Reshaping a nanobody against a clostridial RCK domain

The target is an RCK N-terminal domain-containing protein from Clostridium, possibly a single domain of it: MFVVVISESKFINRYKESLEGLSLDFSNVISPQELSPASSDIFNNYLLKRADVVVIITPKDQFNFYISKVCKTFYETRKVITLINNSNNKDVFASIGVLDVIDFNCYAKETLYKFLEKGAI

The starting binder is a 126-residue nanobody: QVQLQESGGGLVQAGGSLRLSCAASGGTSSIDIMAWFRQAPGKAREFAAGIRVPDGRTDYEDSVKGRFTISRDNAKNTMYLQMNSLKPEDTAVYYCAAITWESVYRGPVGDLYAYWGKGTQVTVSS

Predicted starting complex, target first:
């Protein structure tokens, strides 16, 4: 399984140690800028189109959607997993068949609700 | 900043062919995707074909697959749509559209095409 991660190196390095137990290969991490048309590094576009799974972790949902759409339409990528920073964007991602979304805000809210429920006074 | 101009529309008999052109000017080095959309009277604008500039990969709406071919001449910054086996239901205004690298960070999520041409009419008579 060939996994490509699109994220800034600073952010992905924070997650690498936490994700080691998932047996994922993060050796192919591409920054958003390396995919720019102005970039001379065509190899990163080649990596993206070879990927079985693309994982997108950036703070910009518009960019996350752009890459998701490119993968789904032009490359027919088997699986796209993306961060969403605004829960209201979930339906837009679903409209192009991207259902594997990471919504940290939604997860935190659900966890807090569960803790408050257990500790209700 | 990117400017798009379509040409090549016209009247054609069913079963015939047309070739549309879209000339791009301005900040063309930042163009990441170019596409053709079409809009029949009283209908929503729909995607027809697209090309990703860095690697030339193409995508087609099912209704035009096999009949339309999108291509691009990088030296001329011009995109083409070769339309074969035309049907009356292909009658529409055809728009050239572009996504630039800058536009992938702006606008509503889900609305990626920031630059549009004025359109060219294609009419297919039965």
């Amino acid at each position: 399984m060939f996994v490509v991660v699109i994220s800034e190196s600073k952010f992905i390095n924070r997650y690498k140690e936490s994700l080691e137990g998932l047996s994922l290969d993060f050796s192919n991490v591409i920054s958003p800028q390396e995919l720019s048309p102005a970039s001379s590094d065509i190899f990163n576009n080649y990596l993206l189109k070879r990927a079985d799974v693309v994982v997108i972790i950036t703070p910009k949902d518009q960019f996350n959607f752009y890459i998701s759409k490119v993968c789904k339409t032009f490359y027919e990528t088997r699986k796209v997993i993306t961060l969403i920073n605004n829960s209201n964007n979930k339906d837009v991602f679903a409209s192009i068949g991207v259902l594997d979304v990471i919504d940290f805000n939604c997860y935190a809210k659900e966890t807090l609700y569960k803790f408050l429920e257990k500790g209700a006074i | 900043q990117v400017q798009l101009q379509e040409s090549g529309g016209g009247l054609v008999q069913a079963g015939g062919s047309l070739r549309l052109s879209c000339a791009a000017s301005g900040g063309t080095s930042s163009i990441d995707i170019m596409a053709w959309f079409r809009q029949a009277p009283g209908k929503a604008r729909e995607f027809a074909a697209g090309i990703r500039v860095p690697d030339g990969r193409t995508d087609y709406e099912d209704s035009v697959k096999g009949r339309f071919t999108i291509s691009r001449d990088n030296a001329k910054n011009t995109m083409y749509l070769q339309m074969n086996s035309l049907k009356p239901e292909d009658t529409a205004v055809y728009y050239c559209a572009a996504i630039t690298w800058e536009s992938v960070y702006r606008g509503p999520v889900g609305d990626l095409y920031a630059y549009w041409g004025k359109g060219t009419q294609v009419t297919v008579s039965s």

The site is a largely helical surface where the target's aromatic F63, F65, Y66, F74 and Y75 lie among polar residues such as N45, K49 and Q62. The binder's CDR1 reaches the target's P37, Y66 and F74, CDR2 covers T73 to Y75, and CDR3 spans P32 to P37 and K60 to Y66. Numbering is sequential along each chain, with no antibody scheme applied, and replacements are always in the binder. Every structure here is a prediction, and every outcome is computed from those models rather than measured.

Step 1. D32V in CDR1 with R57W in CDR2 scores far below the starting design. D32 hydrogen-bonds to the target's Y66, while R57 lies against the target's F74 and Y75 and bonds to the F74 backbone. Valine cannot make such a side-chain bond, and tryptophan is much less flexible than arginine. The variant has no reliable placement, so its new contacts are unknown.

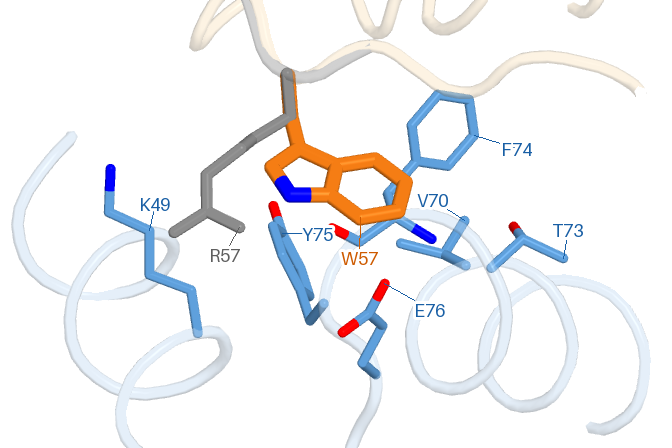
R57W overlaid on the earlier pose, with the old side chain gray, the new one orange, and target residues including K49, F74 and Y75 blue. Dashes in these pictures mark polar contacts in a single prediction; the text follows the consensus of the predictions, so the two can differ.

Step 2. D59T in CDR2 and V104I in CDR3 give a much poorer predicted binder than the start. D59 rests on the target's T73 and F74, and V104 on its Y66, with a main-chain hydrogen bond to F63. Both changes are modest, and the uncertain model leaves the large drop unexplained.

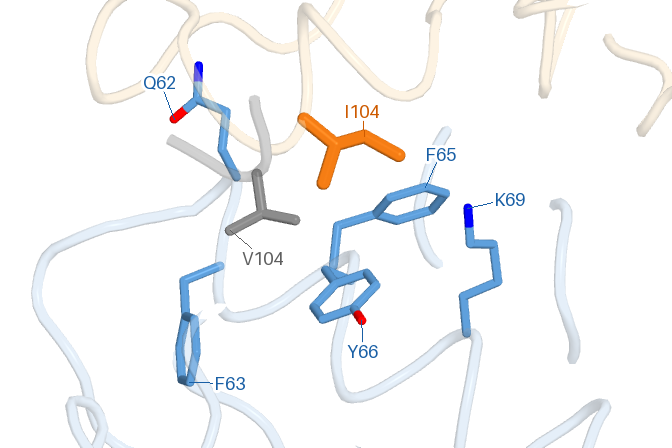
V104I beside the target's Q62, F63 and Y66.

Step 3. With R52L in CDR2 and G107L in CDR3, the design scores below the start. Leucine cannot reproduce R52's hydrogen bonds to the target's N45 and Y75. G107 only grazes the target's Q62, but glycine may give the loop freedom it needs. No dependable pose emerges.

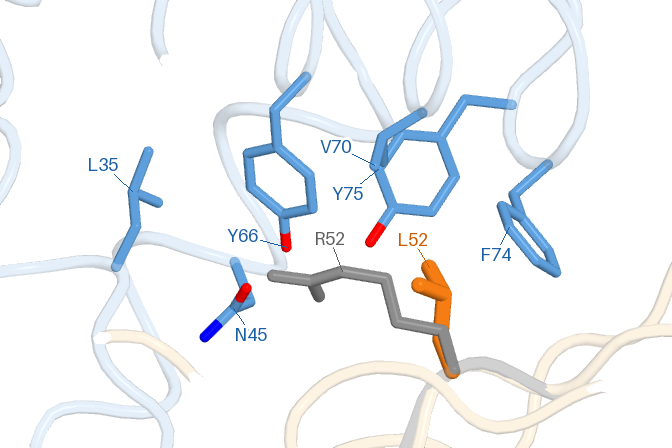
R52L on the earlier pose, near the target's N45, F74 and Y75.

Step 4. R52L with D59T, both in CDR2, is a better predicted binder than the start. L52 trades arginine's hydrogen bonds for nonpolar contact with the target's V70, F74 and Y75. T59 stays against the target's T73 and F74 and adds a hydrogen bond to the T73 backbone. Elsewhere, the binder's I33 gains the target's Y66, while CDR3 loses some main-chain bonds to Q62 and F63. Uncharged side chains plausibly suit this aromatic patch, though both replacements have fared badly with other partners. The pair becomes the current lead.

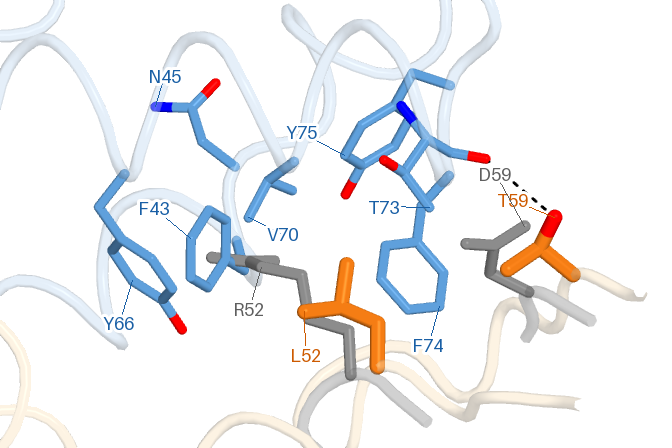
R52L and D59T among the target's V70, T73, F74 and Y75.

Step 5. D32Y in CDR1 plus R57L in CDR2 is expected to be a much weaker binder than the current lead. A large ring replaces the small aspartate bonded to the target's Y66, and leucine shortens the side chain lying along its F74 and Y75. Crowding or lost reach could be responsible, but the complex is too uncertain to tell.

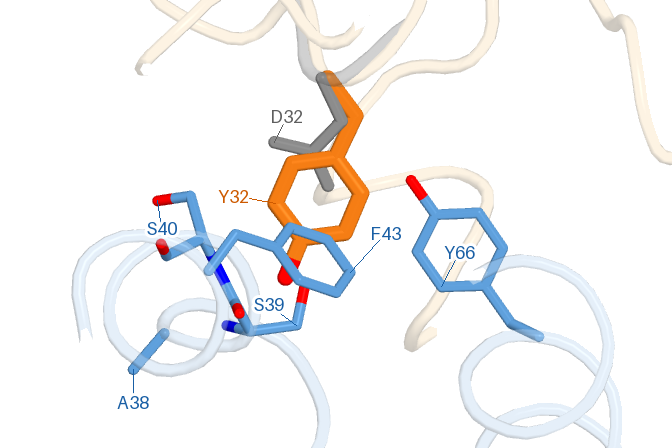
D32Y on the earlier pose, near the target's S40, F43 and Y66.

Step 6. R57W in CDR2 and G107L in CDR3 score far below the current lead. R57 covers the target's F74 and Y75, and G107's backbone now hydrogen-bonds to its Q62, a geometry leucine might disturb. As in the earlier steps with either replacement, no convincing arrangement is found.

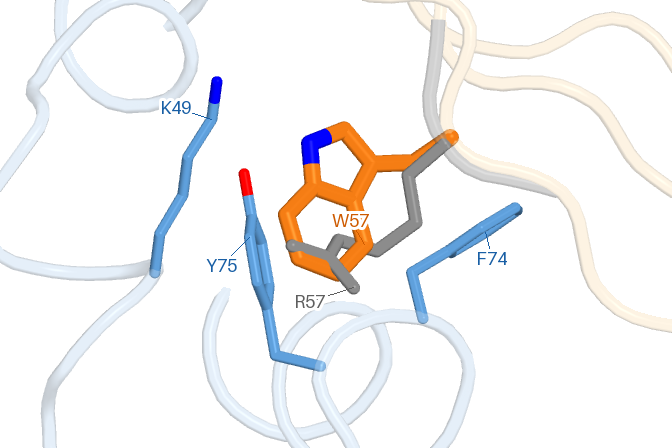
R57W on the earlier pose, beside the target's K49, F74 and Y75.

Step 7. Combining T58A in CDR2 with G110R in CDR3 yields a poorer predicted binder than the current lead. Position 58 brushes the target's F74 both before and after. G110 only skims the target's F65 and V92, whereas R110 lies against V92 and forms a salt bridge with the target's D91. The binder's Y105, however, leaves the target's F63. An exposed salt bridge competes with water and may not repay a disturbance to the loop.

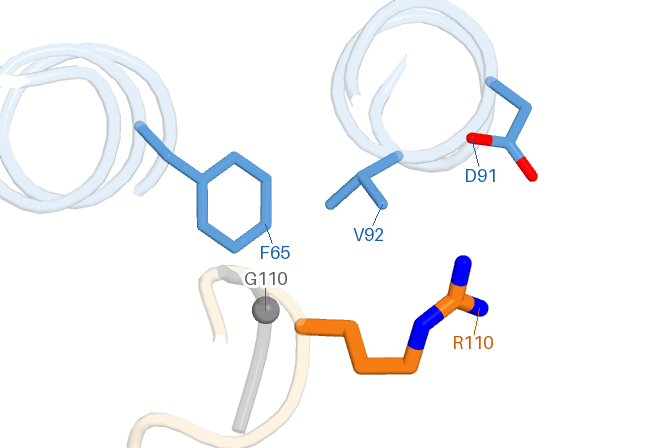
G110R with the target's F65, D91 and V92.

Step 8. V104E and V109L, both in CDR3, score well below the current lead. V104 meets the target's Q62 and Y66, and V109 nestles among its D61, Q62, F65 and N89. Glutamate brings a charge toward an aromatic surface and leucine adds length. Either could be costly, and the binder's position is unresolved.

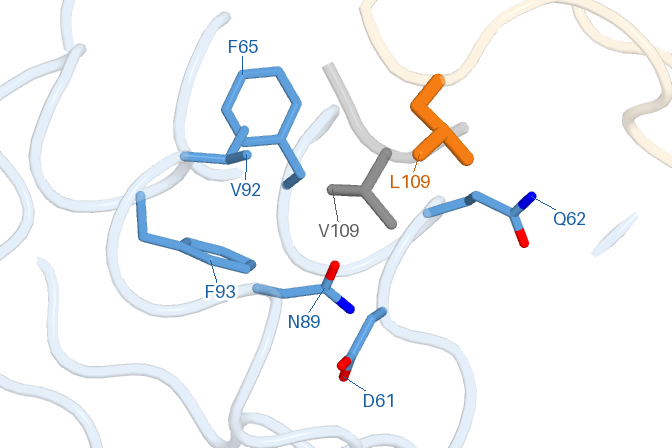
V109L on the earlier pose, among the target's D61, Q62, F65 and N89.

Step 9. With I51M in CDR2 and Y105F in CDR3, a much weaker binder than the current lead is expected. I51 has only marginal contact with the target's F74, while Y105 leans on its K60 and F63. Phenylalanine keeps the ring, so these contacts offer little explanation, and the variant gives no trustworthy pose.

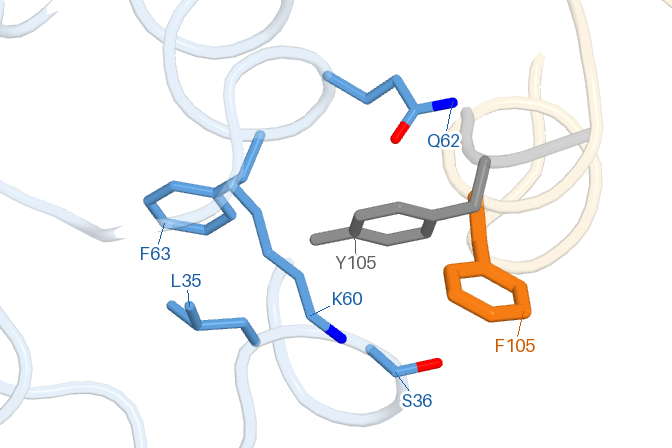
Y105F on the earlier pose, near the target's K60 and F63.

Step 10. I33V in CDR1 with W101H in CDR3 is a far poorer predicted binder than the current lead. I33 touches the target's Y66 and F74, and W101 spreads across its L35, S36, P37, F63 and Y66. Both side chains shrink, and histidine is more polar. Lost nonpolar coverage is a reasonable guess, with no firm model to check it.

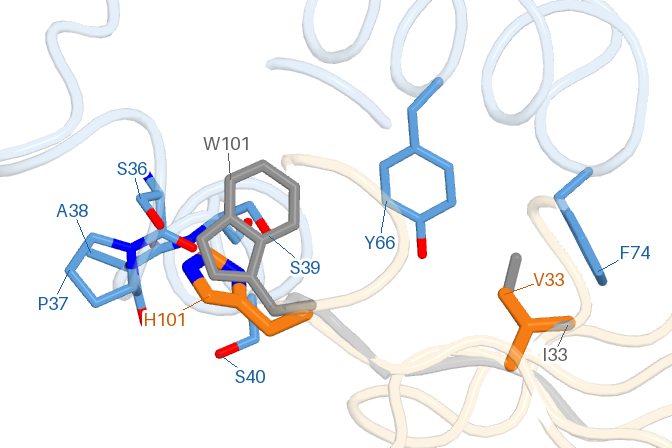
W101H and I33V on the earlier pose, near the target's P37, Y66 and F74.

Step 11. D32V in CDR1 and V104I in CDR3 together score above the current lead. V32 gives up the hydrogen bond to the target's Y66 but rests on both that ring and P37. I104 keeps the target's Q62 and Y66 and extends to F63. The binder's W101 gains the target's P32, although it and I99 leave Y66, and the binder's T59 stops packing against the target's T73. A better nonpolar fit may underlie the gain. Both replacements scored poorly on the starting design with other partners, so context appears to matter. They are carried forward with L52 and T59.

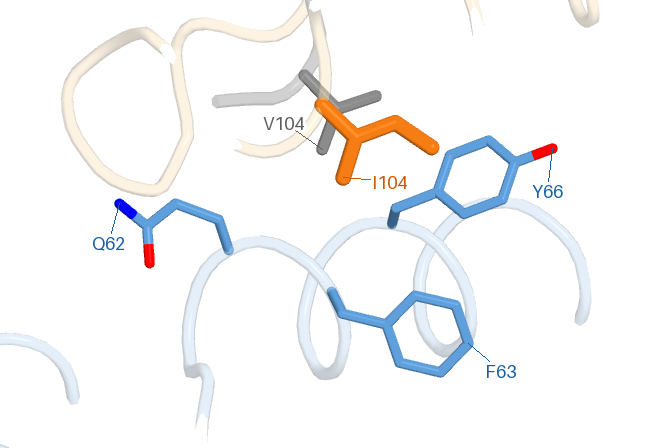
V104I against the target's Q62, F63 and Y66.

Step 12. L52V in CDR2 with V109L in CDR3 scores far below the current lead. Valine may be too short to reach the target's V70, F74 and Y75 as L52 does, while leucine alters the fit beside the target's Q62 and F65. The prediction does not settle on a clear complex.

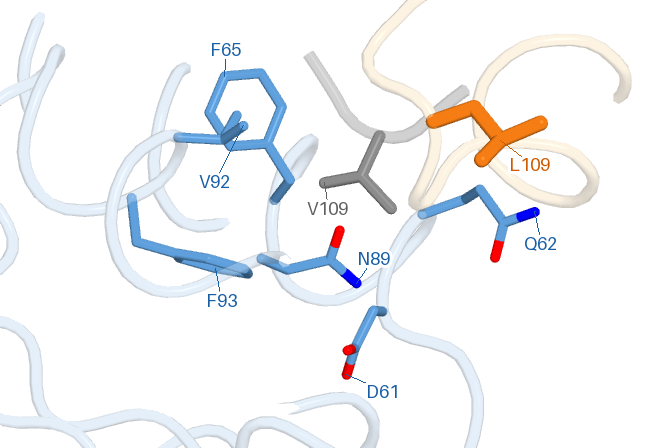
V109L on the earlier pose, near the target's Q62, F65 and N89.

Step 13. L52F in CDR2 and V109Y in CDR3 are expected to make a much weaker binder than the current lead. Rigid rings replace aliphatic side chains facing the target's V70 and F74 at one position and its Q62 and F65 at the other. They may be too bulky, though no credible pose is available to show a clash.

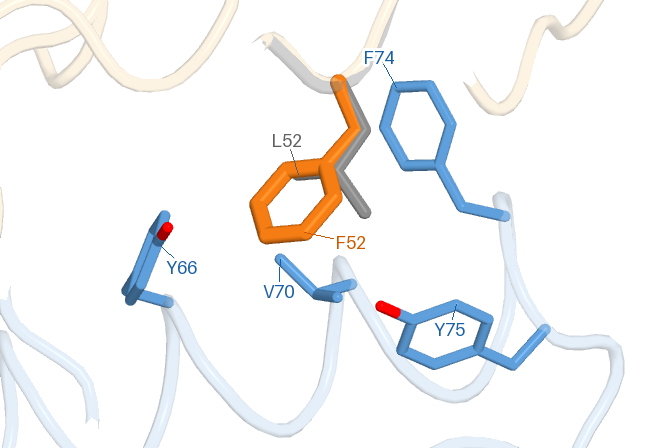
L52F on the earlier pose, among the target's V70, F74 and Y75.

Step 14. Pairing L52V in CDR2 with I104L in CDR3 gives a far poorer predicted binder than the current lead. The first trims the side chain facing the target's V70, and the second moves the branch point of the one against its Q62, F63 and Y66. Both stay hydrophobic, which suggests shape matters, but the docking is uncertain.

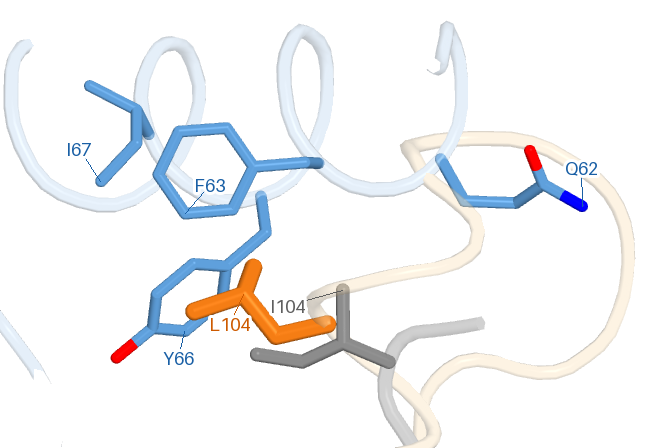
I104L on the earlier pose, beside the target's Q62, F63 and Y66.

Step 15. R57Y in CDR2 plus V109N in CDR3 scores well below the current lead. Tyrosine removes a positive charge close to the target's K49, which might seem helpful, but changes the side chain covering its F74 and Y75. Asparagine puts a polar amide where valine meets the target's F65. Neither new side chain can be placed with assurance.

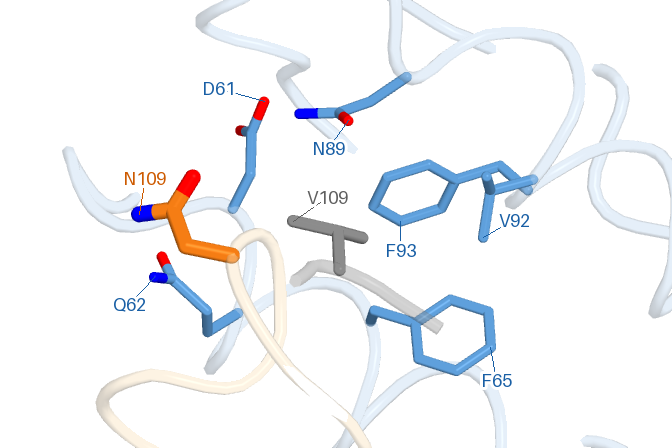
V109N on the earlier pose, among the target's D61, Q62, F65 and N89.

Step 16. S30D in CDR1 with W101T in CDR3 is expected to be a far weaker binder than the current lead. S30 sits at the fringe, by the target's P37, whereas W101 spans its P32, L35, S36, P37 and F63. Losing that broad ring seems the likelier cause, though the model is too doubtful to confirm it.

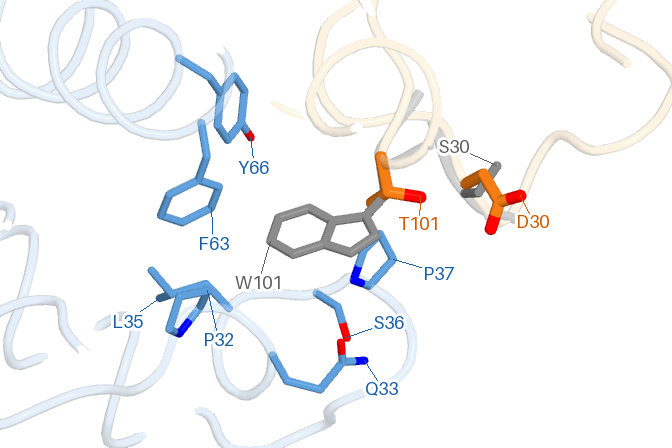
W101T and S30D on the earlier pose, near the target's P32, L35, P37 and F63.

Step 17. With L52M in CDR2 and W101H in CDR3, the variant scores far below the current lead. Methionine offers the target's V70, F74 and Y75 a floppier, unbranched chain, and histidine offers its L35, P37 and F63 a smaller ring. As with the earlier changes to W101, the binding mode is undefined.

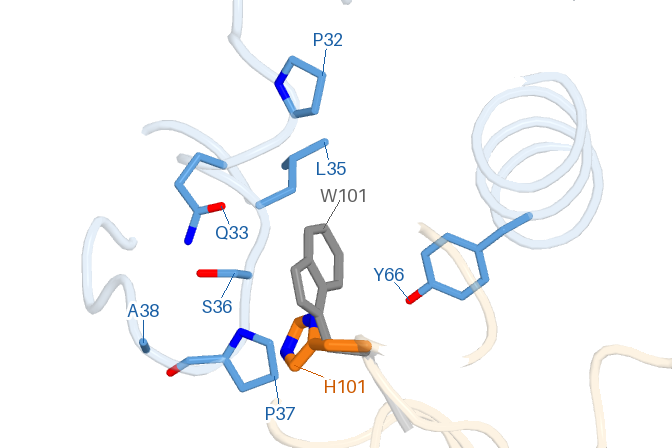
W101H on the earlier pose, near the target's P32, L35 and P37.

Step 18. I104L and V109L, both in CDR3, make a much poorer predicted binder than the current lead. L104 keeps the target's Y66 but loses Q62 and F63. L109 holds the target's Q62, F65 and N89 while exchanging D61 for V92. The binder's S103 gains a backbone hydrogen bond to the target's Q62, and its L112 leaves the target's K69. The leucines appear to seat the loop less well than the β-branched residues they replace.

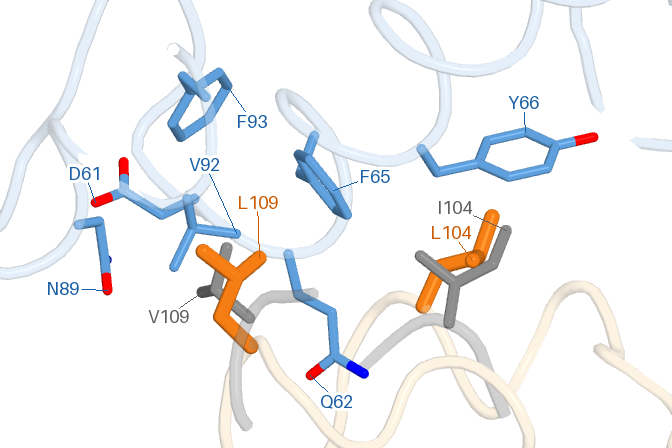
V109L and I104L with the target's Q62, F65, Y66 and V92.

The best design overall comes from step 11 and carries D32V, R52L, D59T and V104I. It scores far above the start, with moderate confidence in its predicted interface: QVQLQESGGGLVQAGGSLRLSCAASGGTSSIVIMAWFRQAPGKAREFAAGILVPDGRTTYEDSVKGRFTISRDNAKNTMYLQMNSLKPEDTAVYYCAAITWESIYRGPVGDLYAYWGKGTQVTVSS

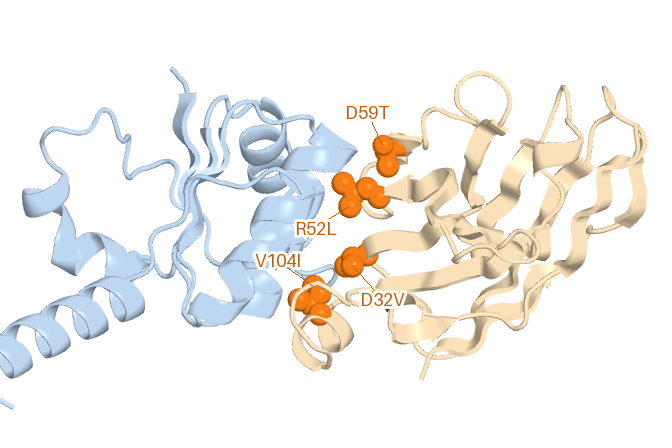
The final complex, with the target pale blue, the binder pale orange, and side chains that differ from the start as orange spheres.

For this target, the predictions favor closely fitted, mostly nonpolar side chains over its aromatic surface. In CDR1, the binder's V32 and I33 cover the target's P37, Y66 and F74. In CDR2, a medium-sized L52 meets the target's V70, F74 and Y75, while T59 and D55 supply hydrogen bonds to its T73 backbone and Y75. The binder's long R57 is worth keeping despite the target's nearby K49. In CDR3, the models favor a broad tryptophan at 101, isoleucine at 104 and a compact valine at 109, with Y105 and L112 adding contact around the target's F63 and F65.

The predictions discourage shrinking the binder's W101, replacing R57 or G107, moving away from leucine at 52, enlarging V109 or making it polar, and adding charge at 104 or 110. Because every replacement is tested in a pair, these preferences belong to combinations, and none is established for a single residue alone.